# Nanobody design against a Streptomyces ATP-binding protein

The site on this Streptomyces ATP-binding protein posed a mixed chemical problem. Hydrophobic side chains lay among acidic and basic ones on a helical surface, next to strands bearing many small or polar residues. A binder had to cover the greasy parts without burying charges unpaired.

Target sequence: MRGVPARAAEARNFVHDLLHRTASPVDDLALVDALLVTTELVTNAQRHAGGLTGFTARIVDGYLELAVEDGSEHCPTAPAPRRPGTTGGYGWPLIQRLARTVDIALTATGKTIRVTLPL

Starting nanobody: QVQLQESGGGLEQAGDSLRLSCAASGLTDDSYTMGWFRQAPGKEREFVAYIYISGGTTYYTNSVKGRFTISRDNAKNTVYLQMNSLKPEDTAVYYCARQKEPSLSEKESRYAYWGQGTQVTVSS

Modelled complex:
């Protein structure tokens, strides 16, 4: 999957920069969770949906809002069975466990997955 | 108020290089995404490249990847598009644009501020 690690790293850097610029200190666990969810959202968009077309992050009312856009109208489902010995998260279920809200909207050219996380 | 001014357009032959500049004024924050878009005659305006100013992250549409480079001059509040190995299909009016809220997005709707455009013409 060419480009997937680079796009996730770019998004993580964007989120890290955003959270670093906030006036209030962000808890270390909240930062780790934000970066994990960012990685899973971007990786999902790159792997399954014909590529990431947009990524946004902003702080709204003390929550981090993340959104990914891609070119697929297919909604995320339960992940395929993990192969033995791999480390890493259970993509979509991890997002659902860590997120306060998850919203999926179909667009004319694909979909947007919007997630909020507590800070 | 944010103001954007493109310059550097012109007439080139296929295979040549050209550098476009976008000078920005009225900025009060250094956390922006700036982009280049282009519009060929009879076509819709399309994304070319963006740069997230604070982090230096860049992204390119596939048709220009490897030929075009977007960059920023730290001191001049100016974004550049270096266009190498020009092709006739690169002929277009080139616009620079800035997002109101920064994002990593190629979507035109994310860009709130636009220059007037500069013409690039590439002959075979």
């Amino acid at each position: 999957m060419r480009g997937v690690p680079a796009r996730a790293a770019e998004a993580r850097n964007f989120v890290h920069d955003l959270l670093h610029r906030t006036a209030s200190p962000v808890d270390d666990l909240a930062l780790v969770d934000a970066l994990l969810v960012t990685t899973e959202l971007v990786t999902n968009a790159q792997r399954h949906a014909g590529g990431l077309t947009g990524f946004t992050a902003r702080i709204v009312d003390g929550y981090l809002e993340l959104a990914v856009e891609d070119g697929s109208e297919h909604c995320p489902t339960a992940p395929a069975p993990r192969r033995p010995g791999t480390t890493g998260g259970y993509g979509w279920p991890l997002i659902q466990r860590l997120a306060r809200t998850v919203d999926i909207a179909l667009t004319a050219t694909g979909k947007t997955i919007r997630v909020t996380l507590p800070l | 108020q944010v103001q954007l001014q493109e310059s550097g357009g012109g007439l080139e032959q296929a295979g040549d290089s050209l550098r476009l500049s976008c000078a920005a004024s009225g900025l009060t924050d250094d956390s922006y995404t700036m982009g280049w878009f282009r519009q060929a005659p009879g076509k819709e305006r399309e994304f070319v490249a963006y740069i997230y100013i604070s982090g230096g992250t860049t992204y390119y549409t596939n048709s220009v990847k490897g030929r075009f480079t977007i960059s920023r001059d730290n001191a001049k509040n100016t974004v550049y598009l270096q266009m190498n190995s020009l092709k006739p299909e690169d002929t277009a009016v080139y616009y620079c644009a800035r997002q109101k809220e920064p994002s990593l997005s190629e979507k035109e709707s994310r860009y709130a501020y636009w220059g007037q455009g500069t013409q690039v013409t590439v002959s075979s």

All structures and outcomes here were computed, and none was tested by experiment. Numbering runs sequentially along each chain, not by an antibody scheme. Substitutions were always in the binder, and the residues they touched belonged to the target.

Design 1. CDR3 received Pro102 to Arg and Arg110 to Tyr. The proline had rested on target Phe14, while Arg110 had only grazed Thr56. The modelled interaction got stronger, and this design became the baseline. Arg102 lay against target Leu18 and formed a backbone hydrogen bond with Ala57, while Tyr110 covered Gly54 and hydrogen-bonded to Glu69. Better engagement of the strands may have outweighed binder Glu106 releasing target Thr53, though neither substitution was tested alone.

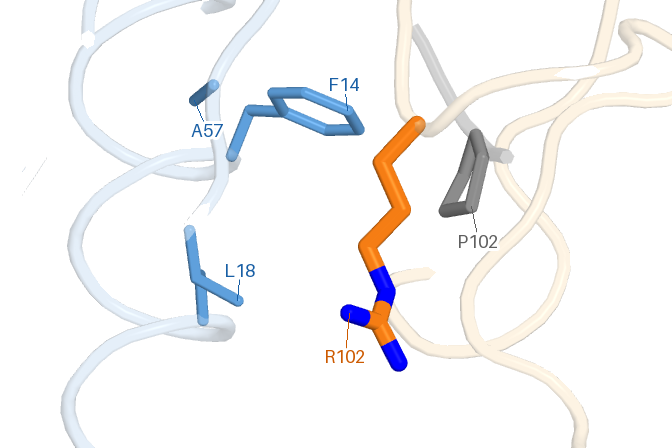
Pro102 to Arg near Phe14, Leu18 and Ala57, with the old side chain gray, the new one orange and target residues blue. In every panel, a dashed line is a polar contact in that particular model; the text goes by what most predictions agree on, which may be fewer bonds.

Design 2. Asp30 to Leu in CDR1 was combined with Ser54 to Lys in CDR2 and Arg102 to His. Asp30 had formed a salt bridge with target Arg21, Ser54 had hydrogen-bonded to Asp17 and Arg21, and Arg102 had met Leu18 and Ala57. The modelled interaction became much weaker, with no reliable placement of the binder. Removing two partners of Arg21 while bringing a lysine near it was a plausible cause.

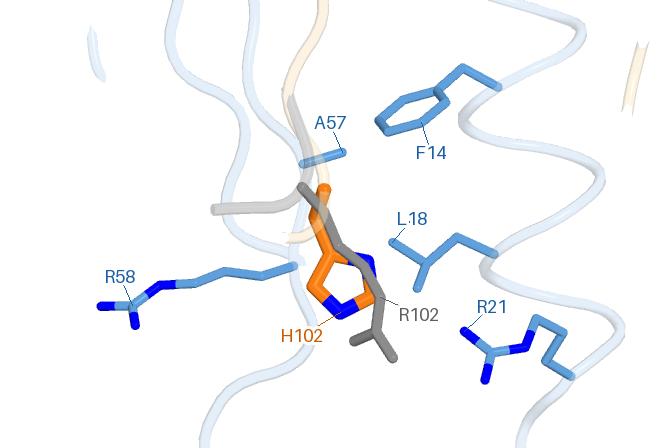
Arg102 to His near target Phe14, Leu18 and Ala57.

Design 3. Gly55 to Ile added a side chain at a CDR2 position lacking any steady contact. This strengthened the modelled interaction and was kept. Ile55 lay against target Asn13 and Asp17, probably covering helix surface that glycine could not reach.

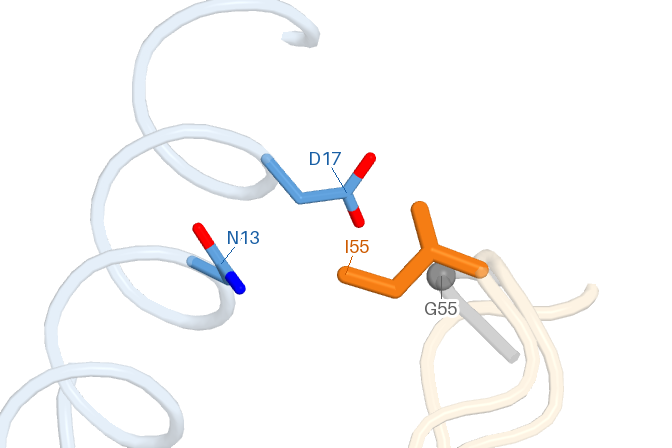
Gly55 to Ile beside target Asn13 and Asp17.

Design 4. Met34 to Ile in CDR1 accompanied Lys107 to Leu in CDR3. Met34 had made no lasting contact, whereas Lys107 had touched target Thr53 and paired with Glu69. The modelled interaction grew stronger, and both entered the baseline. Ile34 stayed off the target, and Leu107 kept the Thr53 contact. Binder Glu101 gained a salt bridge to target Arg58, and Glu106 regained its backbone bond to Thr53, perhaps repaying the lost charge pair.

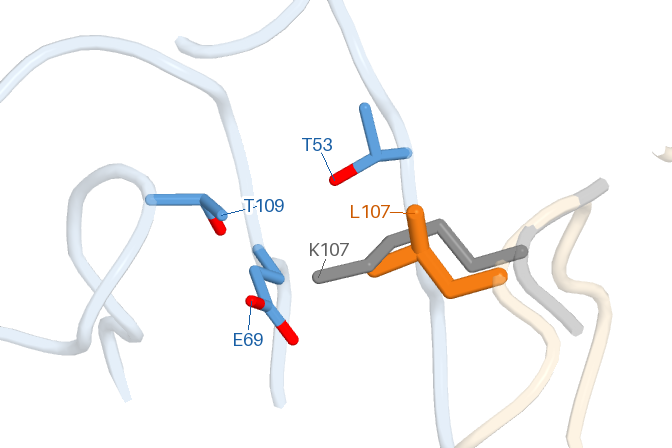
Lys107 to Leu beside target Thr53 and Glu69.

Design 5. Thr57 to Met in CDR2 came with Tyr110 to Asn. Thr57 had leaned on target Glu10, and Tyr110 had engaged Gly54 and Glu69. The modelled interaction weakened. Met57 additionally reached Phe14, while Asn110 still bonded to Glu69 but left Gly54. Losing the ring may have mattered, as may the contacts that binder Tyr50 and Leu104 lost with target Glu10.

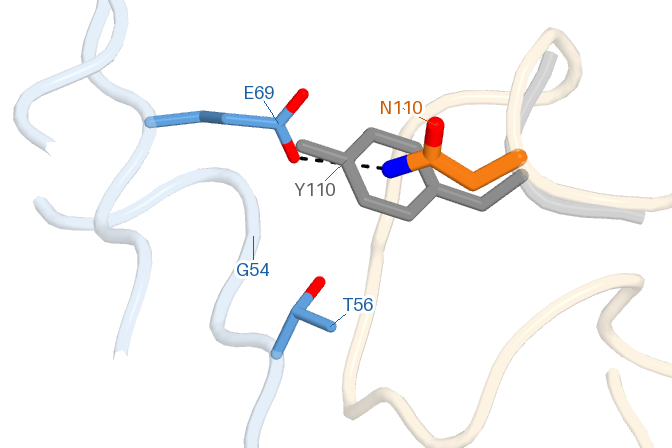
Tyr110 to Asn near target Gly54, Thr56 and Glu69.

Design 6. The substitutions were Ser31 to Thr in CDR1, and Tyr50 to Phe and Tyr52 to Val in CDR2. Ser31 had touched target Arg21, Tyr50 had hydrogen-bonded to Arg7 and Glu10, and Tyr52 had covered Phe14 while bonding to Asp17. A far weaker modelled interaction followed, without a dependable pose. Removing both tyrosine hydroxyls probably cost polar anchors on the helix.

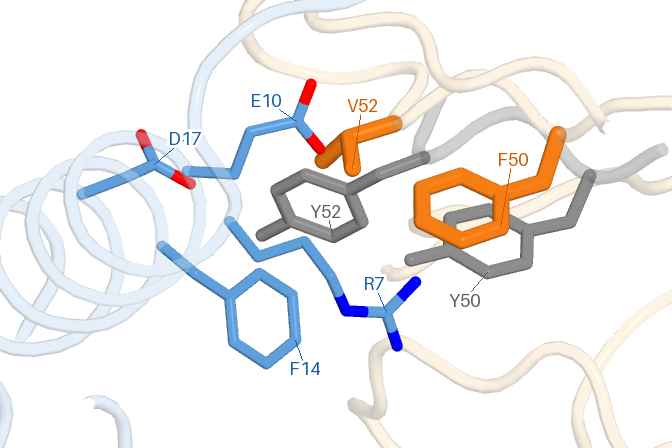
Tyr52 to Val and Tyr50 to Phe near target Arg7, Glu10, Phe14 and Asp17.

Design 7. Ser31 to Glu and Tyr110 to Gln replaced the serine resting on target Arg21 and the tyrosine at Gly54 and Glu69. The modelled interaction weakened sharply, and the binder's position became uncertain. Either added bulk at 31 or the missing ring at 110 could have been responsible.

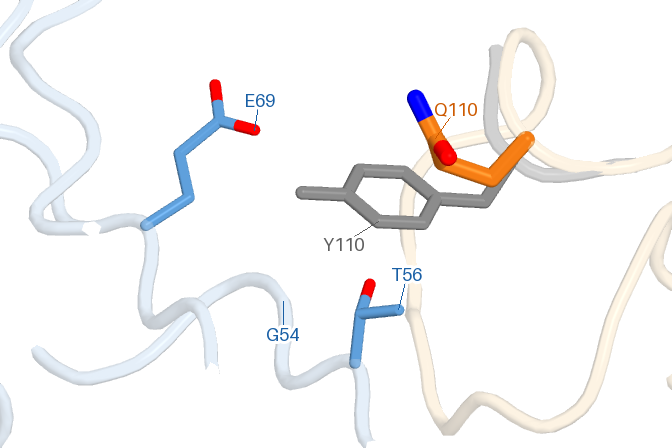
Tyr110 to Gln, overlaid on the baseline pose, near target Gly54, Thr56 and Glu69.

Design 8. Tyr52 to Arg exchanged the ring lying on target Phe14 and Asp17 for a flexible cation. The modelled interaction was much weaker, and no clear pose emerged. Although arginine could in principle pair with Asp17, it apparently could not replace tyrosine's fit.

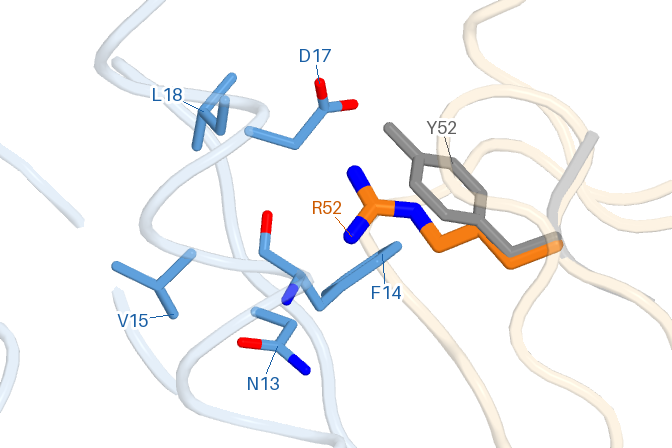
Tyr52 to Arg, overlaid on the baseline pose, near target Phe14 and Asp17.

Design 9. Ser31 to Glu was paired with Leu107 to Phe, at positions that had touched target Arg21 and Thr53 respectively. The modelled interaction got far weaker. Glu31 did form a salt bridge with Arg21, and Phe107 still met Thr53, but binder Glu101 lost target Arg58 and Glu106 lost its backbone bond to Thr53. The new charge pair seemingly could not offset a disturbed CDR3.

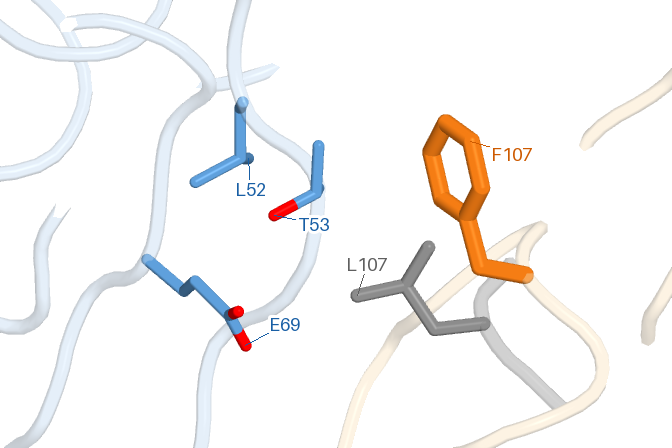
Leu107 to Phe near target Leu52, Thr53 and Glu69.

Design 10. Tyr52 to Asp put a short acid where the ring had contacted target Phe14 and Asp17. The result was a weaker modelled interaction. Asp52 scarcely reached Phe14, binder Tyr50 lost target Glu10, and Arg102 lost Leu18 and Ala57. The absent ring was the likely cause, possibly compounded by repulsion from Asp17.

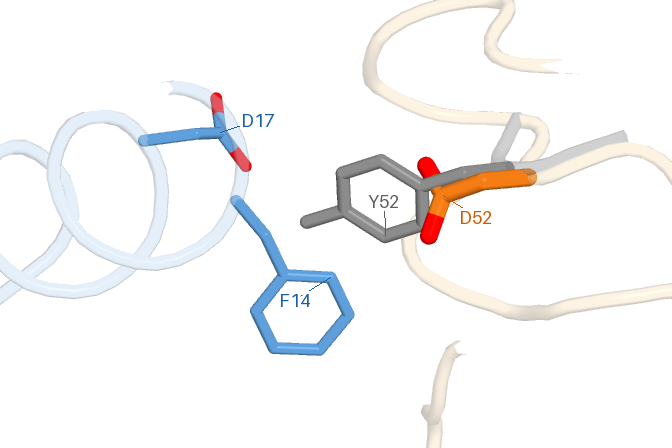
Tyr52 to Asp beside target Phe14 and Asp17.

Design 11. Ser54 to Glu was made with Leu104 to Phe in CDR3. Ser54 had bonded to target Asp17 and Arg21, while Leu104 had nestled against Glu10 and Phe14, its backbone paired with Phe55. The modelled interaction weakened greatly, leaving no trustworthy pose. An acid beside Asp17 or crowding at 104 could have explained this.

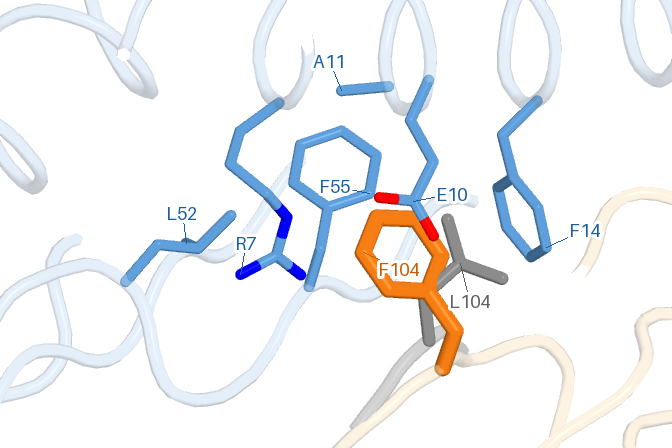
Leu104 to Phe near target Glu10, Phe14 and Phe55.

Design 12. Three serines changed: Ser31 to Lys, Ser54 to Leu and, in CDR3, Ser105 to Gln. The first had touched target Arg21, the second had bonded to Asp17 and Arg21, and the third to the Thr53 backbone. The modelled interaction became far weaker, and the binder could not be placed reliably. Larger side chains may have broken close hydrogen bonds, and lysine may have repelled Arg21.

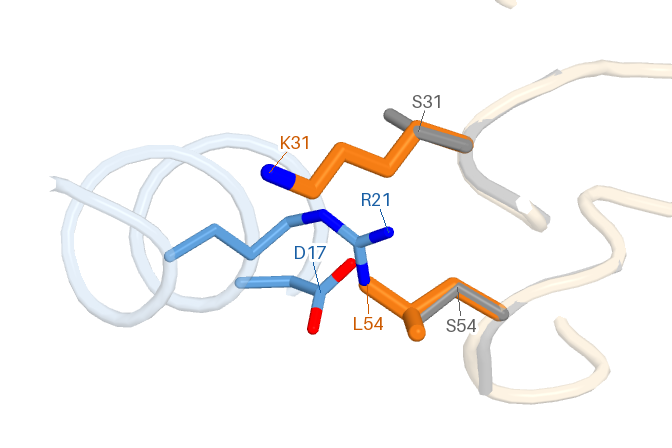
Ser54 to Leu and Ser31 to Lys, overlaid on the baseline pose, near target Asp17 and Arg21.

Design 13. Ser109 to Glu altered a CDR3 residue with no persistent target contact. It made the modelled interaction much weaker. Glu109 also stayed clear of the target, and binder Tyr110 added a contact with Thr56, so the contacts did not explain the result.

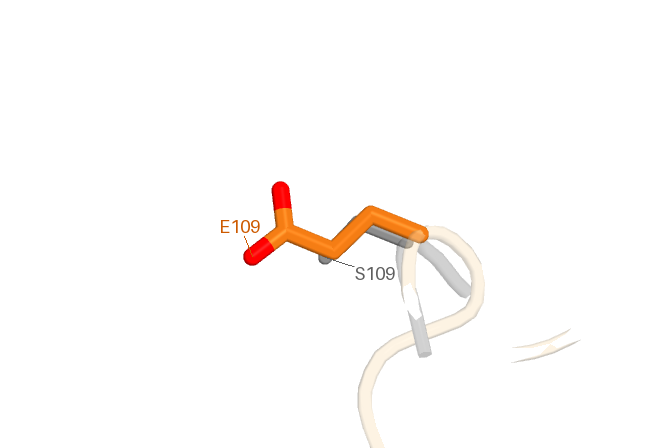
Ser109 to Glu, with the earlier binder overlaid on the new pose and no target residue near enough to draw.

Design 14. Tyr59 to Trp enlarged a CDR2 ring that had lain on target Arg7. The modelled interaction got weaker. Trp59 touched both Ala6 and Arg7, and binder Glu106 gained a salt bridge to Arg7, while Glu101 lost its bridge to Arg58. The larger ring may have shifted the binder unfavorably.

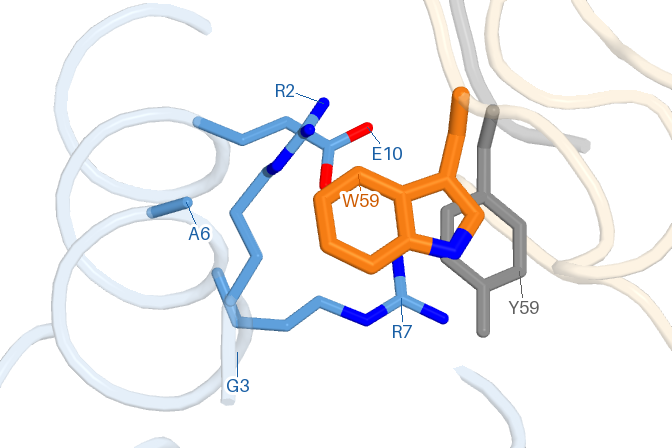
Tyr59 to Trp near target Ala6, Arg7 and Glu10.

Design 15. Ile55 to Phe, Arg102 to Thr and Leu104 to Pro came together. Ile55 had touched target Asn13 and Asp17, Arg102 had engaged Phe14, Asp17, Leu18 and Ala57, and Leu104 had met Glu10, Phe14 and Phe55. The modelled interaction weakened severely, with no settled pose. Proline lacks an amide hydrogen and may have disrupted backbone pairing with Phe55, although its effect was not isolated.

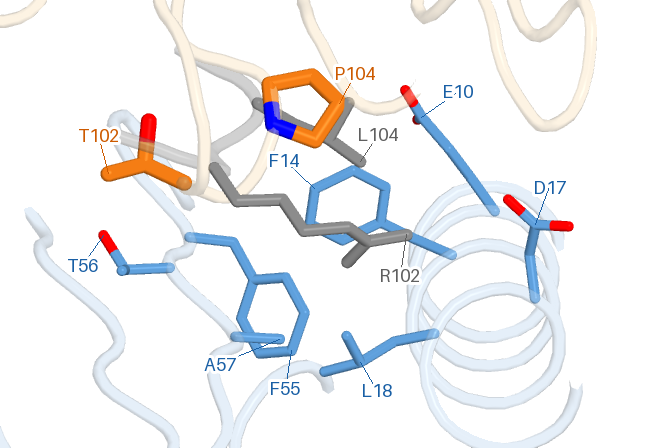
Leu104 to Pro and Arg102 to Thr, overlaid on the baseline pose, near target Phe14, Phe55 and Ala57.

Design 16. Ser31 to Gly, Ile55 to Arg and Gln99 to Asp changed each CDR. Ser31 had rested on target Arg21 and Ile55 on Asn13 and Asp17, while Gln99 had lacked a steady partner. The modelled interaction got stronger, and all three were kept. Arg55 hydrogen-bonded to Asn13 and formed a salt bridge with Asp17, which lost its bond to binder Ser54. Gly31 only brushed the target, and Asp99 stayed off it. The new charge pair was a plausible but unisolated contributor.

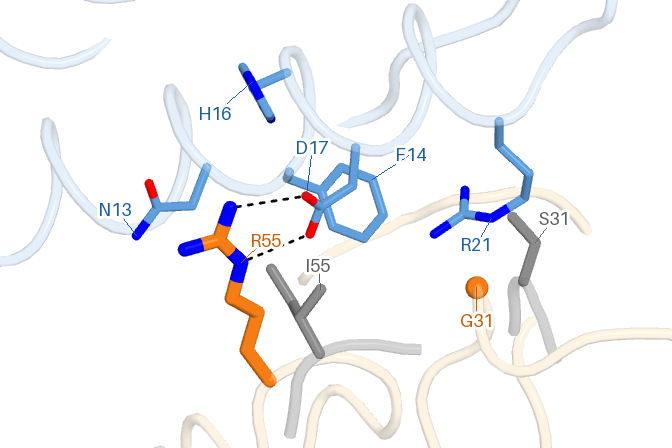
Ile55 to Arg and Ser31 to Gly near target Asn13, Phe14, Asp17 and Arg21.

Design 17. CDR3 received Glu101 to Lys and Tyr110 to Phe. Glu101 had paired with target Arg58, and Tyr110 had covered Gly54 and Thr56 while bonding to Glu69. The modelled interaction was far weaker, with no credible pose. Reversing the charge facing Arg58 and deleting the hydroxyl facing Glu69 could each have contributed.

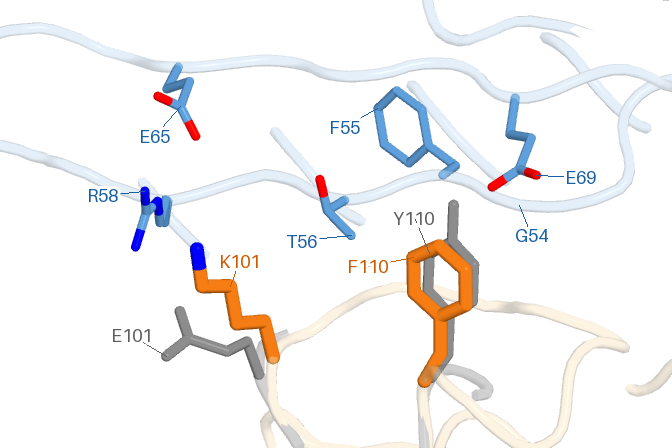
Tyr110 to Phe and Glu101 to Lys, overlaid on the baseline pose, near target Gly54, Arg58 and Glu69.

Design 16 was the best overall, with a much stronger modelled interaction than the starting nanobody. It differed from the start in carrying Gly31, Ile34, Arg55, Asp99, Arg102, Leu107 and Tyr110.

Final sequence: QVQLQESGGGLEQAGDSLRLSCAASGLTDDGYTIGWFRQAPGKEREFVAYIYISRGTTYYTNSVKGRFTISRDNAKNTVYLQMNSLKPEDTAVYYCARDKERSLSELESYYAYWGQGTQVTVSS

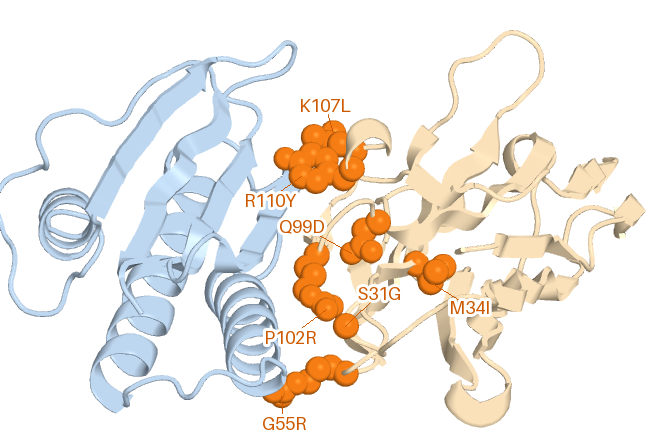
The final complex, with the target pale blue, the binder pale orange and side chains differing from the start as orange spheres.

The predictions favored a binder that met the helix with CDR2 and paired with the strand edge through CDR3. In CDR2, the clearest preference was for Tyr52, with its ring on target Phe14 and hydrogen bonds to Asp17 and Arg21. Around it, binder Tyr50 and Thr57 met Glu10, Tyr59 lay on Arg7, and position 55 favored a side chain reaching Asn13 and Asp17. In CDR3, Arg102, Leu104 and Glu106 made backbone bonds to target Ala57, Phe55 and Thr53, with Leu104 also covering Phe14. The best design further held an acid at 101 facing target Arg58, leucine at 107, and a tyrosine at 110 offering both ring and hydroxyl.

Single substitutions argued against Arg or Asp at binder position 52, Trp at 59 and Glu at 109. Less certainly, combined substitutions favored keeping 31 and 54 small, retaining Leu104 and Tyr110, and avoiding a positive charge at 101.